# Reading a nanobody interface on glutathione peroxidase

The starting design is a 118-residue nanobody that rests all three of its binding loops (CDRs), and some of its framework, against a glutathione peroxidase from Methylobacteriaceae. Every structure here is modelled, and every gain, loss or tie is a computed estimate rather than a measurement.

Target sequence: MSDQLPDRLSVNPNSPFYDEAVLARGVGVRFKGVEKNNVEEYCVSEGWVRLSAGKTLDRAGNPMTVKLKGPVEPYFREAPEA

Starting nanobody: QVQLQESGGGLVQAGGSLRLSCAASGTTFSIEFMGWYRQAPGKERELVAGITDDGEPVYADSVKSRFTISRDNAKNTVYLQMNSLKPEDTAVYYCAALTTESTNFDYWGQGTQVTVSS

Predicted complex (target, then binder):
């Protein structure tokens, strides 16, 4: 039985969308058909990614991100068995 | 492949202003984000300000209200207006870009020095 990725997922442990078990399987994200390798959070239904902008932190201590709007395709880096 | 050319750096006294420009060339790809990073000696490169293709700006807290980013899509150029400069703003300022074909921030300018004397 193949697992499905959540609609929204964050790598930030302070986020309500953080899911350690899912992340431990290795998650990749294609945005507008191209892999982005610095994704901090995605949402498929709303159509955006937040990319890491380096090590700069905001006032809450979270990494600064840049939000890009468009089609999002998350995937597990290891293909599930059919 | 994207080429980024910065200009507008220099020496200025504290409280003064500078305007940086970054012109992108060499691509027909949509540029999803252009921005400015800076690196002072002994420090890591940090995002200063950036702007997306739909005009959404982002600013580091340390420069908010003093710096303004803008974008001229017709010229593929971003501008950083830096007001009320402080000695702590002294750094090499790098332009960076992300295109629709980029996997990460792969395109960087050569840098322009900004020096703020007290």

Residues are numbered sequentially along each chain, not by an antibody scheme. CDR1 lies on the target's strand residues Phe31, Val66 and Leu68, while CDR3 follows the target loop from Glu35 to Asn38. The framework adds salt bridges, from Glu44 to target Lys55 and from Asp61 to target Arg59.

Each variant carries a few binder substitutions and is compared with the running best, initially the starting design.

## CDR3 and its neighbours

What happens with V58R, Y59R, S102G and T103E together? Val58 grazes target residues 64 to 66, and Tyr59 grazes target Met64. Ser102 hydrogen-bonds through backbone to target Lys36, while Thr103 touches target Glu35 and pairs backbones with target Asn37.

Result: The variant is predicted to weaken binding greatly. No reliable pose emerges, so the cause is uncertain, though arginine beside a hydrophobic patch and glutamate beside another acid are plausible liabilities.

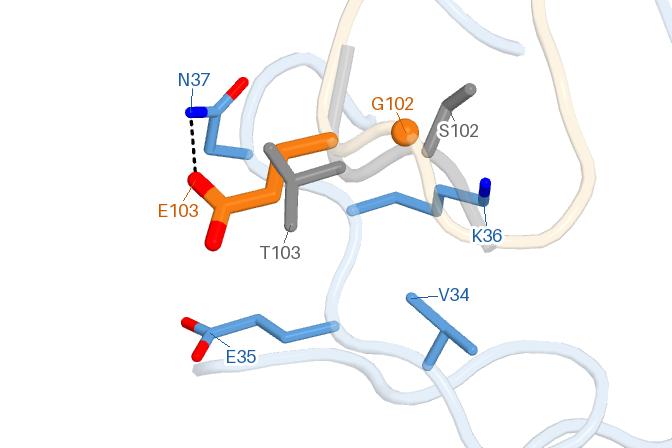
T103E and S102G beside target Val34 to Asn37, with old side chains in gray, new ones in orange and the target in blue. The close-ups each come from a single predicted structure, whose polar contacts are dashed; the text follows the consensus of the predictions, so the two can differ.

How do T100E and N104T fare? Thr100 brushes target Val34 and Lys36, and Asn104 hydrogen-bonds to target Asn37 and Asn38.

Result: Predicted binding is essentially unchanged, and the starting design stays. Glu100 makes only light contacts and Thr104 merely skims target Asn38, which suggests that the lost hydrogen bonds contribute little.

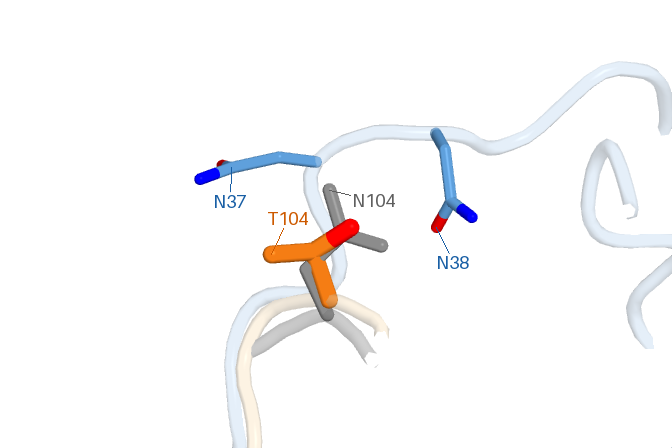
N104T beside target Asn37 and Asn38.

What about E32D, L98G, T103D and F105W? Glu32 lies against target Phe31 and Leu68 and forms a salt bridge with Lys36. Thr103 holds the target loop, Leu98 grazes target Lys36, Leu51 and Leu68, and Phe105 grazes target Asn38 and Ser52.

Result: This set is predicted to weaken binding. Trp105 gains packing on target Leu51, Ala53 and Val66, and Asp103 hydrogen-bonds to target Asn37. However, Gly98 loses contact, and the shorter Asp32 leaves target Phe31 and trades Lys36 for Lys32. Those losses may outweigh the gains.

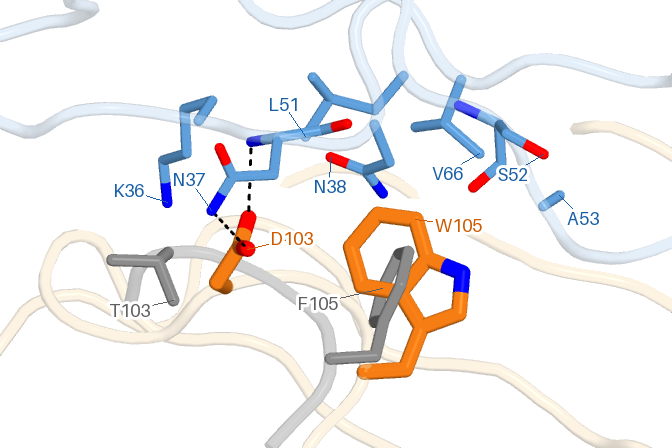
T103D and F105W with target Lys36 to Asn38, Leu51 to Ala53, and Val66.

Do D54Y and N104R shift the balance? Asp54 sits at the fringe of target Lys69, and Asn104 bonds to the two target asparagines.

Result: The prediction is about level, so neither is kept. Tyr54 leans on target Lys69 and hydrogen-bonds to the Lys67 backbone, while Arg104 only brushes the asparagines. A gain and a loss may cancel, or both may be minor.

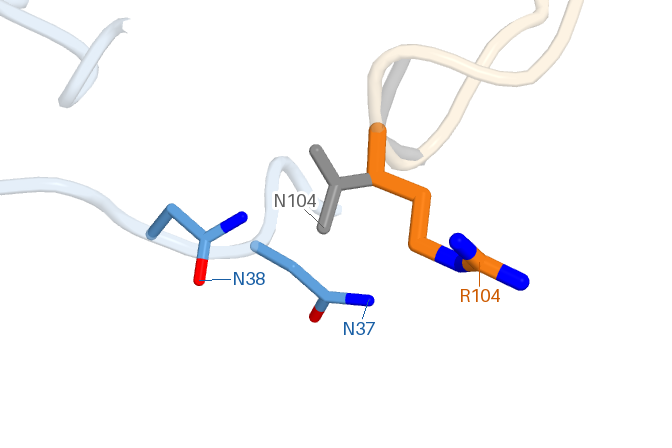
N104R near target Asn37 and Asn38.

## The Val66 strand and the Asn37 loop

What do F33Y and V58I do? Phe33 rests on target Val66, which Val58 only just reaches.

Result: The pair is predicted to strengthen binding and becomes the running best. Tyr33 keeps the aromatic contact, Ile58 now packs against target Val66, and Phe105 settles on target Ala53. Isoleucine's extra carbon plausibly fills a hydrophobic gap, although the credit belongs to the pair.

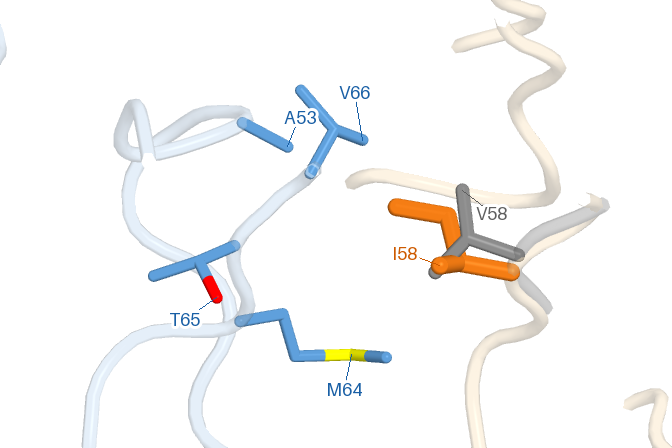
V58I with target Ala53 and Met64 to Val66.

How does the new running best take T28I, T100E, T103S and N104D? Thr28 has no lasting contact, and Thr100 skims target Val34 and Lys36. Thr103 lies along target Glu35 and Asn37, and Asn104 now rests on target Asn37 and Asn38 without hydrogen bonds.

Result: Predicted binding strengthens, and all four carry forward. Ser103 keeps the backbone pairing and hydrogen-bonds to the target's Glu35 backbone, while Asp104 hydrogen-bonds to target Asn37. Ile28 stays clear and Glu100 remains peripheral. Short polar side chains seem to fit this loop, but none is tested alone.

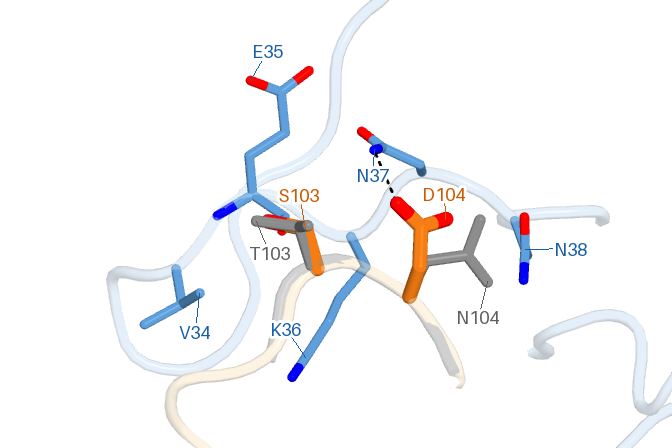
T103S and N104D along target Val34 to Asn38.

What follows from T52D and I58L? Here Thr52 sits against target Leu68, and Ile58 against target Val66.

Result: They are predicted to weaken binding. Asp52 only grazes the strand, and Leu58 shifts to target Met64. A carboxylate probably suits this hydrophobic surface poorly, and leucine's different branching may draw it off Val66.

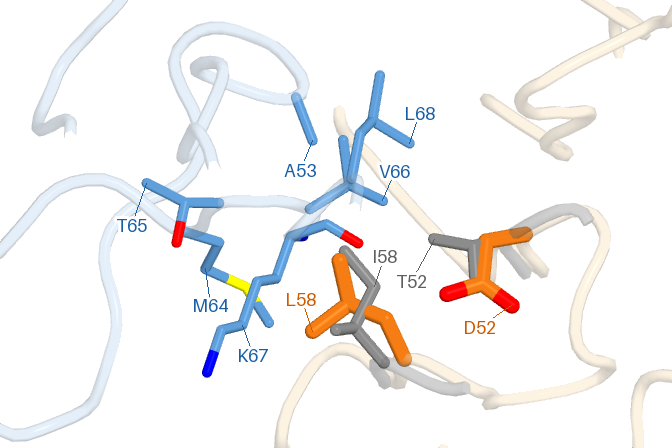
I58L and T52D with target Ala53 and Met64 to Leu68.

Where do L98M, E100D, D104E and F105W lead? Leu98 and Glu100 touch the target lightly around Lys36. Asp104 bonds to target Asn37, and Phe105 rests on target Ala53.

Result: Predicted binding weakens. Met98 packs against target Lys36 and Leu51, Trp105 covers target Ser52 and Ala53, and Asp100 stays marginal. The longer Glu104 loses the hydrogen bond, but similar losses were tolerated earlier, so added bulk at 98 and 105 is also suspect.

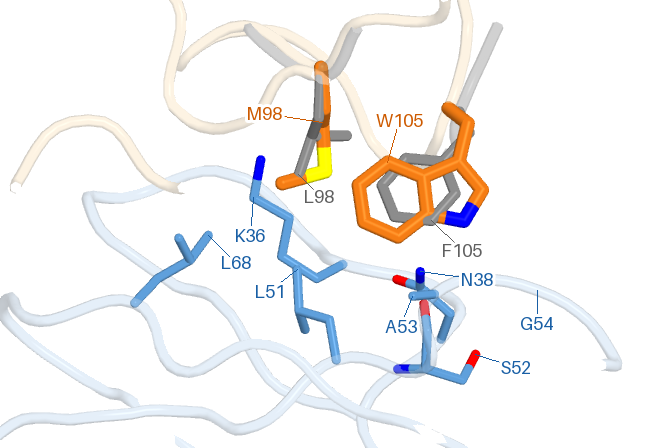
F105W and L98M with target Lys36, Leu51 to Gly54, and Leu68.

## Around Phe31 and Lys36

What is the effect of E32M with Y59E? Glu32 combines packing on target Phe31 and Leu68 with its salt bridge to Lys36, whereas Tyr59 hardly meets target Met64.

Result: Predicted binding holds steady, and the running best stands. Met32 preserves the packing without the salt bridge, and Glu59 remains peripheral. Glu100 picks up a salt bridge to target Lys32, which may compensate. Reach at position 32 could matter as much as charge.

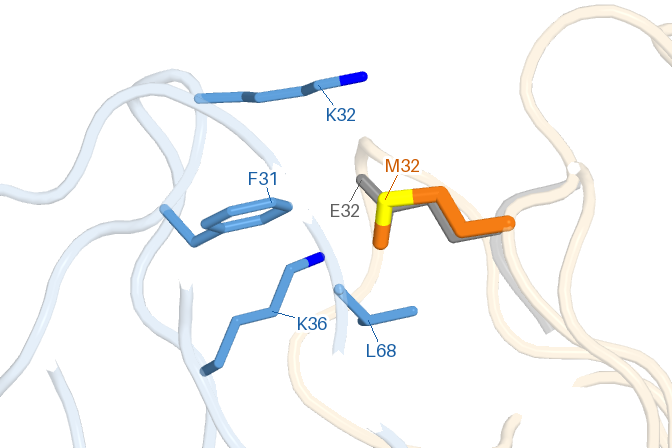
E32M among target Phe31, Lys32, Lys36 and Leu68.

How about T99S and D104V? Thr99 has a backbone hydrogen bond with target Lys36, and Asp104 bonds to target Asn37.

Result: These substitutions are predicted to weaken binding. Ser99 barely reaches target Lys36, and Val104 touches target Asn37 but cannot hydrogen-bond through its side chain. Glu100 gains a backbone bond to Lys36, apparently too little to make up the difference.

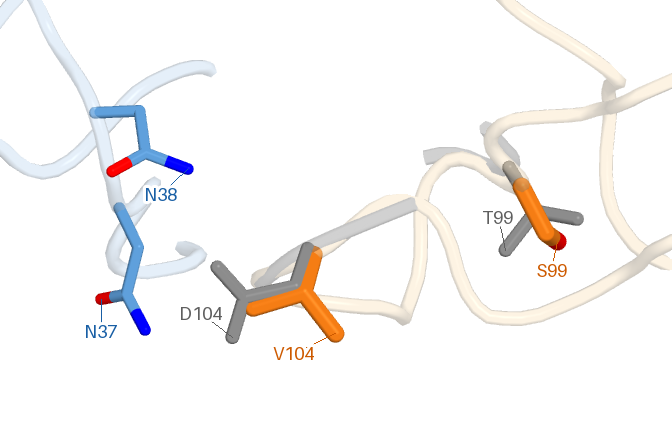
D104V and T99S with target Asn37 and Asn38.

What comes of F29S and F105L? Phe29 makes no persistent target contact, while Phe105 lies on target Ala53.

Result: This variant is predicted to strengthen binding and takes over as the running best. Neither new residue holds a steady contact, so direct interactions do not explain the gain. Glu100 forms a salt bridge with target Lys32 and a backbone bond with Lys36, perhaps because CDR3 settles differently.

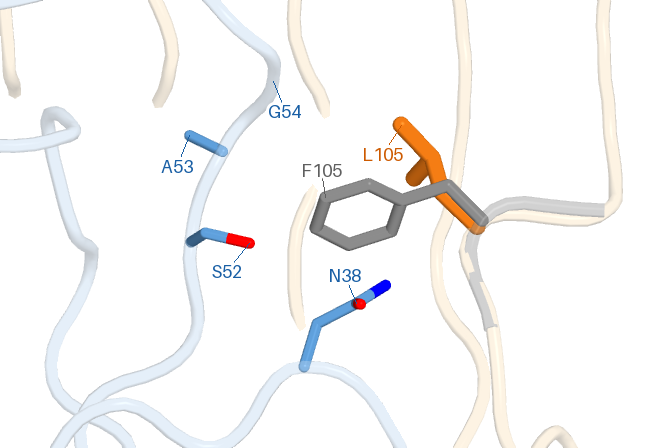
F105L near target Asn38 and Ser52 to Gly54.

What changes with E32V and L98R? Glu32 spans target Phe31, Leu68 and Lys36, and Leu98 skims target Lys36, Leu51 and Leu68.

Result: The predicted outcome is much weaker binding. Val32 retains only target Leu68, and Arg98 lies against target Leu51. Valine is probably too short, and arginine brings positive charge to a partly hydrophobic site near target Lys36.

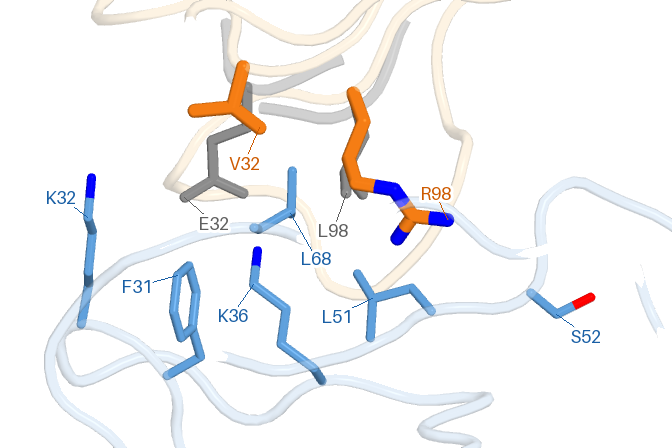
E32V and L98R with target Phe31, Lys36, Leu51 and Leu68.

## CDR1 and CDR2 along the strands

How do E32L, Y33F, E56R and D104N behave together? Glu32 has its usual partners, Tyr33 covers target Val66, Glu56 brushes target Lys67, and Asp104 bonds to target Asn37.

Result: The combination is predicted to weaken binding. Phe33 and Asn104 keep their predecessors' contacts, and Leu32 keeps the packing but not the salt bridge. Arg56 bonds to the target's Lys67 backbone yet sits close to Lys69. That likely repulsion, along with Thr52 losing its packing on the strand, may explain the drop.

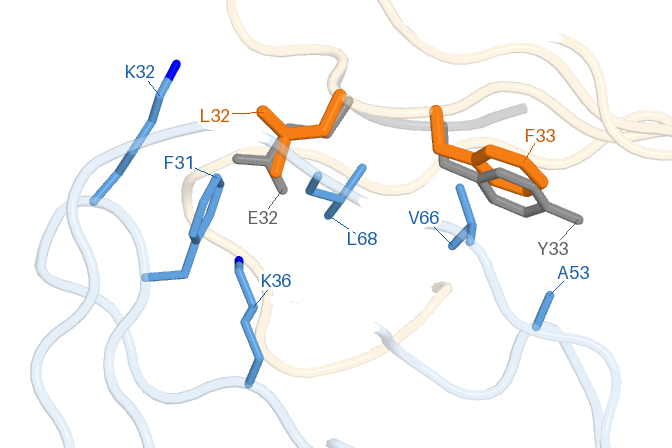
E32L and Y33F with target Phe31, Lys36, Val66 and Leu68.

And T52D, I58G, S103N and L105F? Thr52 packs against target Val66 and Leu68, and Ile58 against Val66. Ser103 bonds to the target backbone at Glu35 and Asn37, while Leu105 has no stable contact.

Result: Predicted binding weakens sharply, and no dependable pose remains. Stripping the hydrophobic cover from target Val66 is a reasonable explanation, but there are no new contacts to check it against.

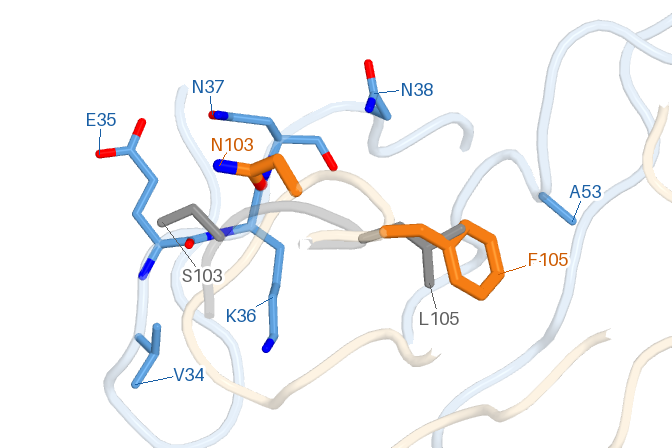
S103N and L105F, laid onto the earlier design's pose, with target Val34 to Asn38 and Ala53.

What do E32L, I58G, E101D and D106K bring? Glu32 and Ile58 sit on the target strands, Glu101 grazes target Val34, and Asp106 has no steady partner.

Result: They are predicted to weaken binding severely. Leu32 keeps its packing without the salt bridge, Asp101 stays marginal and Lys106 finds no partner. Gly58 leaves the target, and Thr52 also loses target Val66, again suggesting that this residue needs covering.

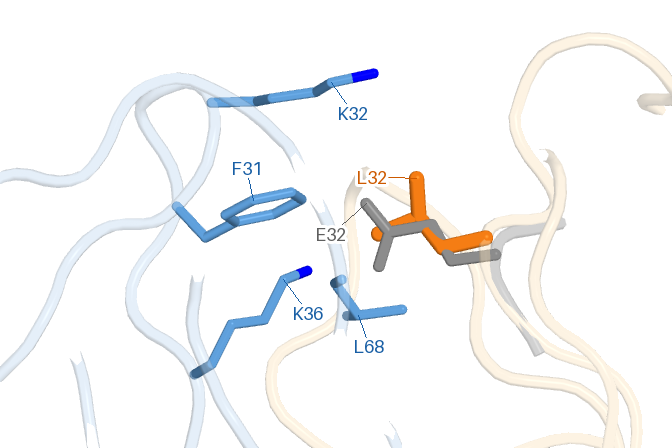
E32L with target Phe31, Lys32, Lys36 and Leu68.

What happens under E32D and Y33N? Glu32 reaches target Phe31, Leu68 and Lys36, and Tyr33 lies on target Val66.

Result: Binding is predicted to be far weaker, and the complex cannot be modelled with confidence. Both replacements are smaller and polar, so they probably leave the hydrophobic patch poorly matched.

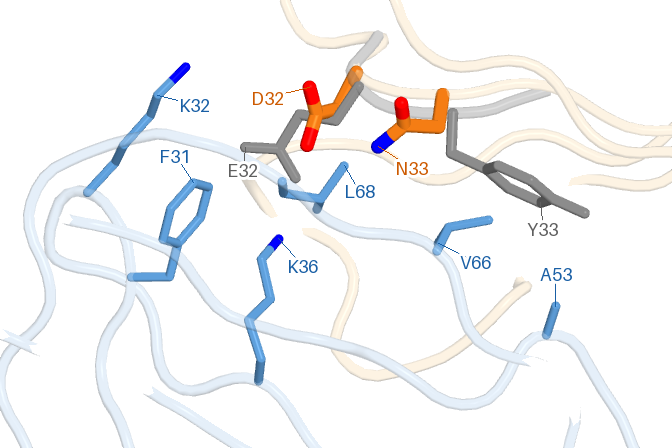
E32D and Y33N, laid onto the earlier design's pose, with target Phe31, Lys36, Val66 and Leu68.

## What this target wants

The overall best carries T28I, F29S, F33Y, V58I, T100E, T103S, N104D and F105L. It is predicted to bind far more strongly than the starting design, with moderate confidence in the modelled interface.

Final nanobody: QVQLQESGGGLVQAGGSLRLSCAASGTISSIEYMGWYRQAPGKERELVAGITDDGEPIYADSVKSRFTISRDNAKNTVYLQMNSLKPEDTAVYYCAALTEESSDLDYWGQGTQVTVSS

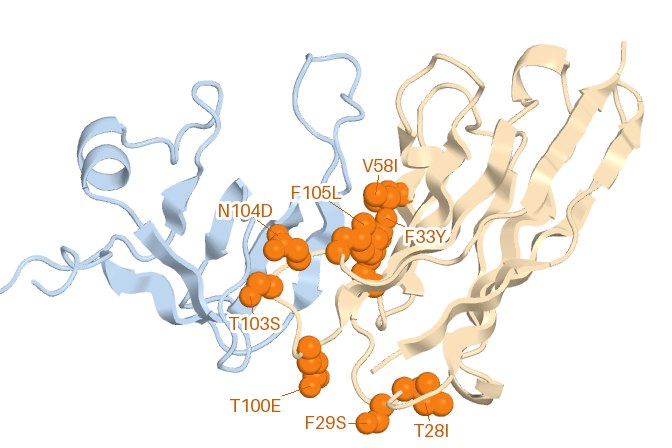
The whole final complex, with the target in pale blue, the binder in pale orange and side chains that differ from the start as orange spheres.

The predictions favor close packing on target Phe31, Val66 and Leu68. That means an aromatic at binder position 33, threonine at 52, isoleucine at 58 and a long, unbranched side chain at 32, where glutamate also pairs with target Lys36. The framework supports this through Tyr37 on target Ala53 and Leu47 on target Thr56 and Met64.

Along the target's Glu35 to Asn37 loop, they favor backbone hydrogen bonds from binder Thr99, Glu100, Ser102 and Ser103, with a short polar residue such as aspartate at 104. Acids suit the flanking lysines: binder Glu100 meets target Lys32, and binder Asp54 meets target Lys69.

Because substitutions come in groups, the cautions are inferences too. The predictions argue against shortening binder residues 32, 33 or 58, placing aspartate at 52, putting arginine at 56 or 98 near the target's lysines, and enlarging 105 to tryptophan, even when that adds contacts.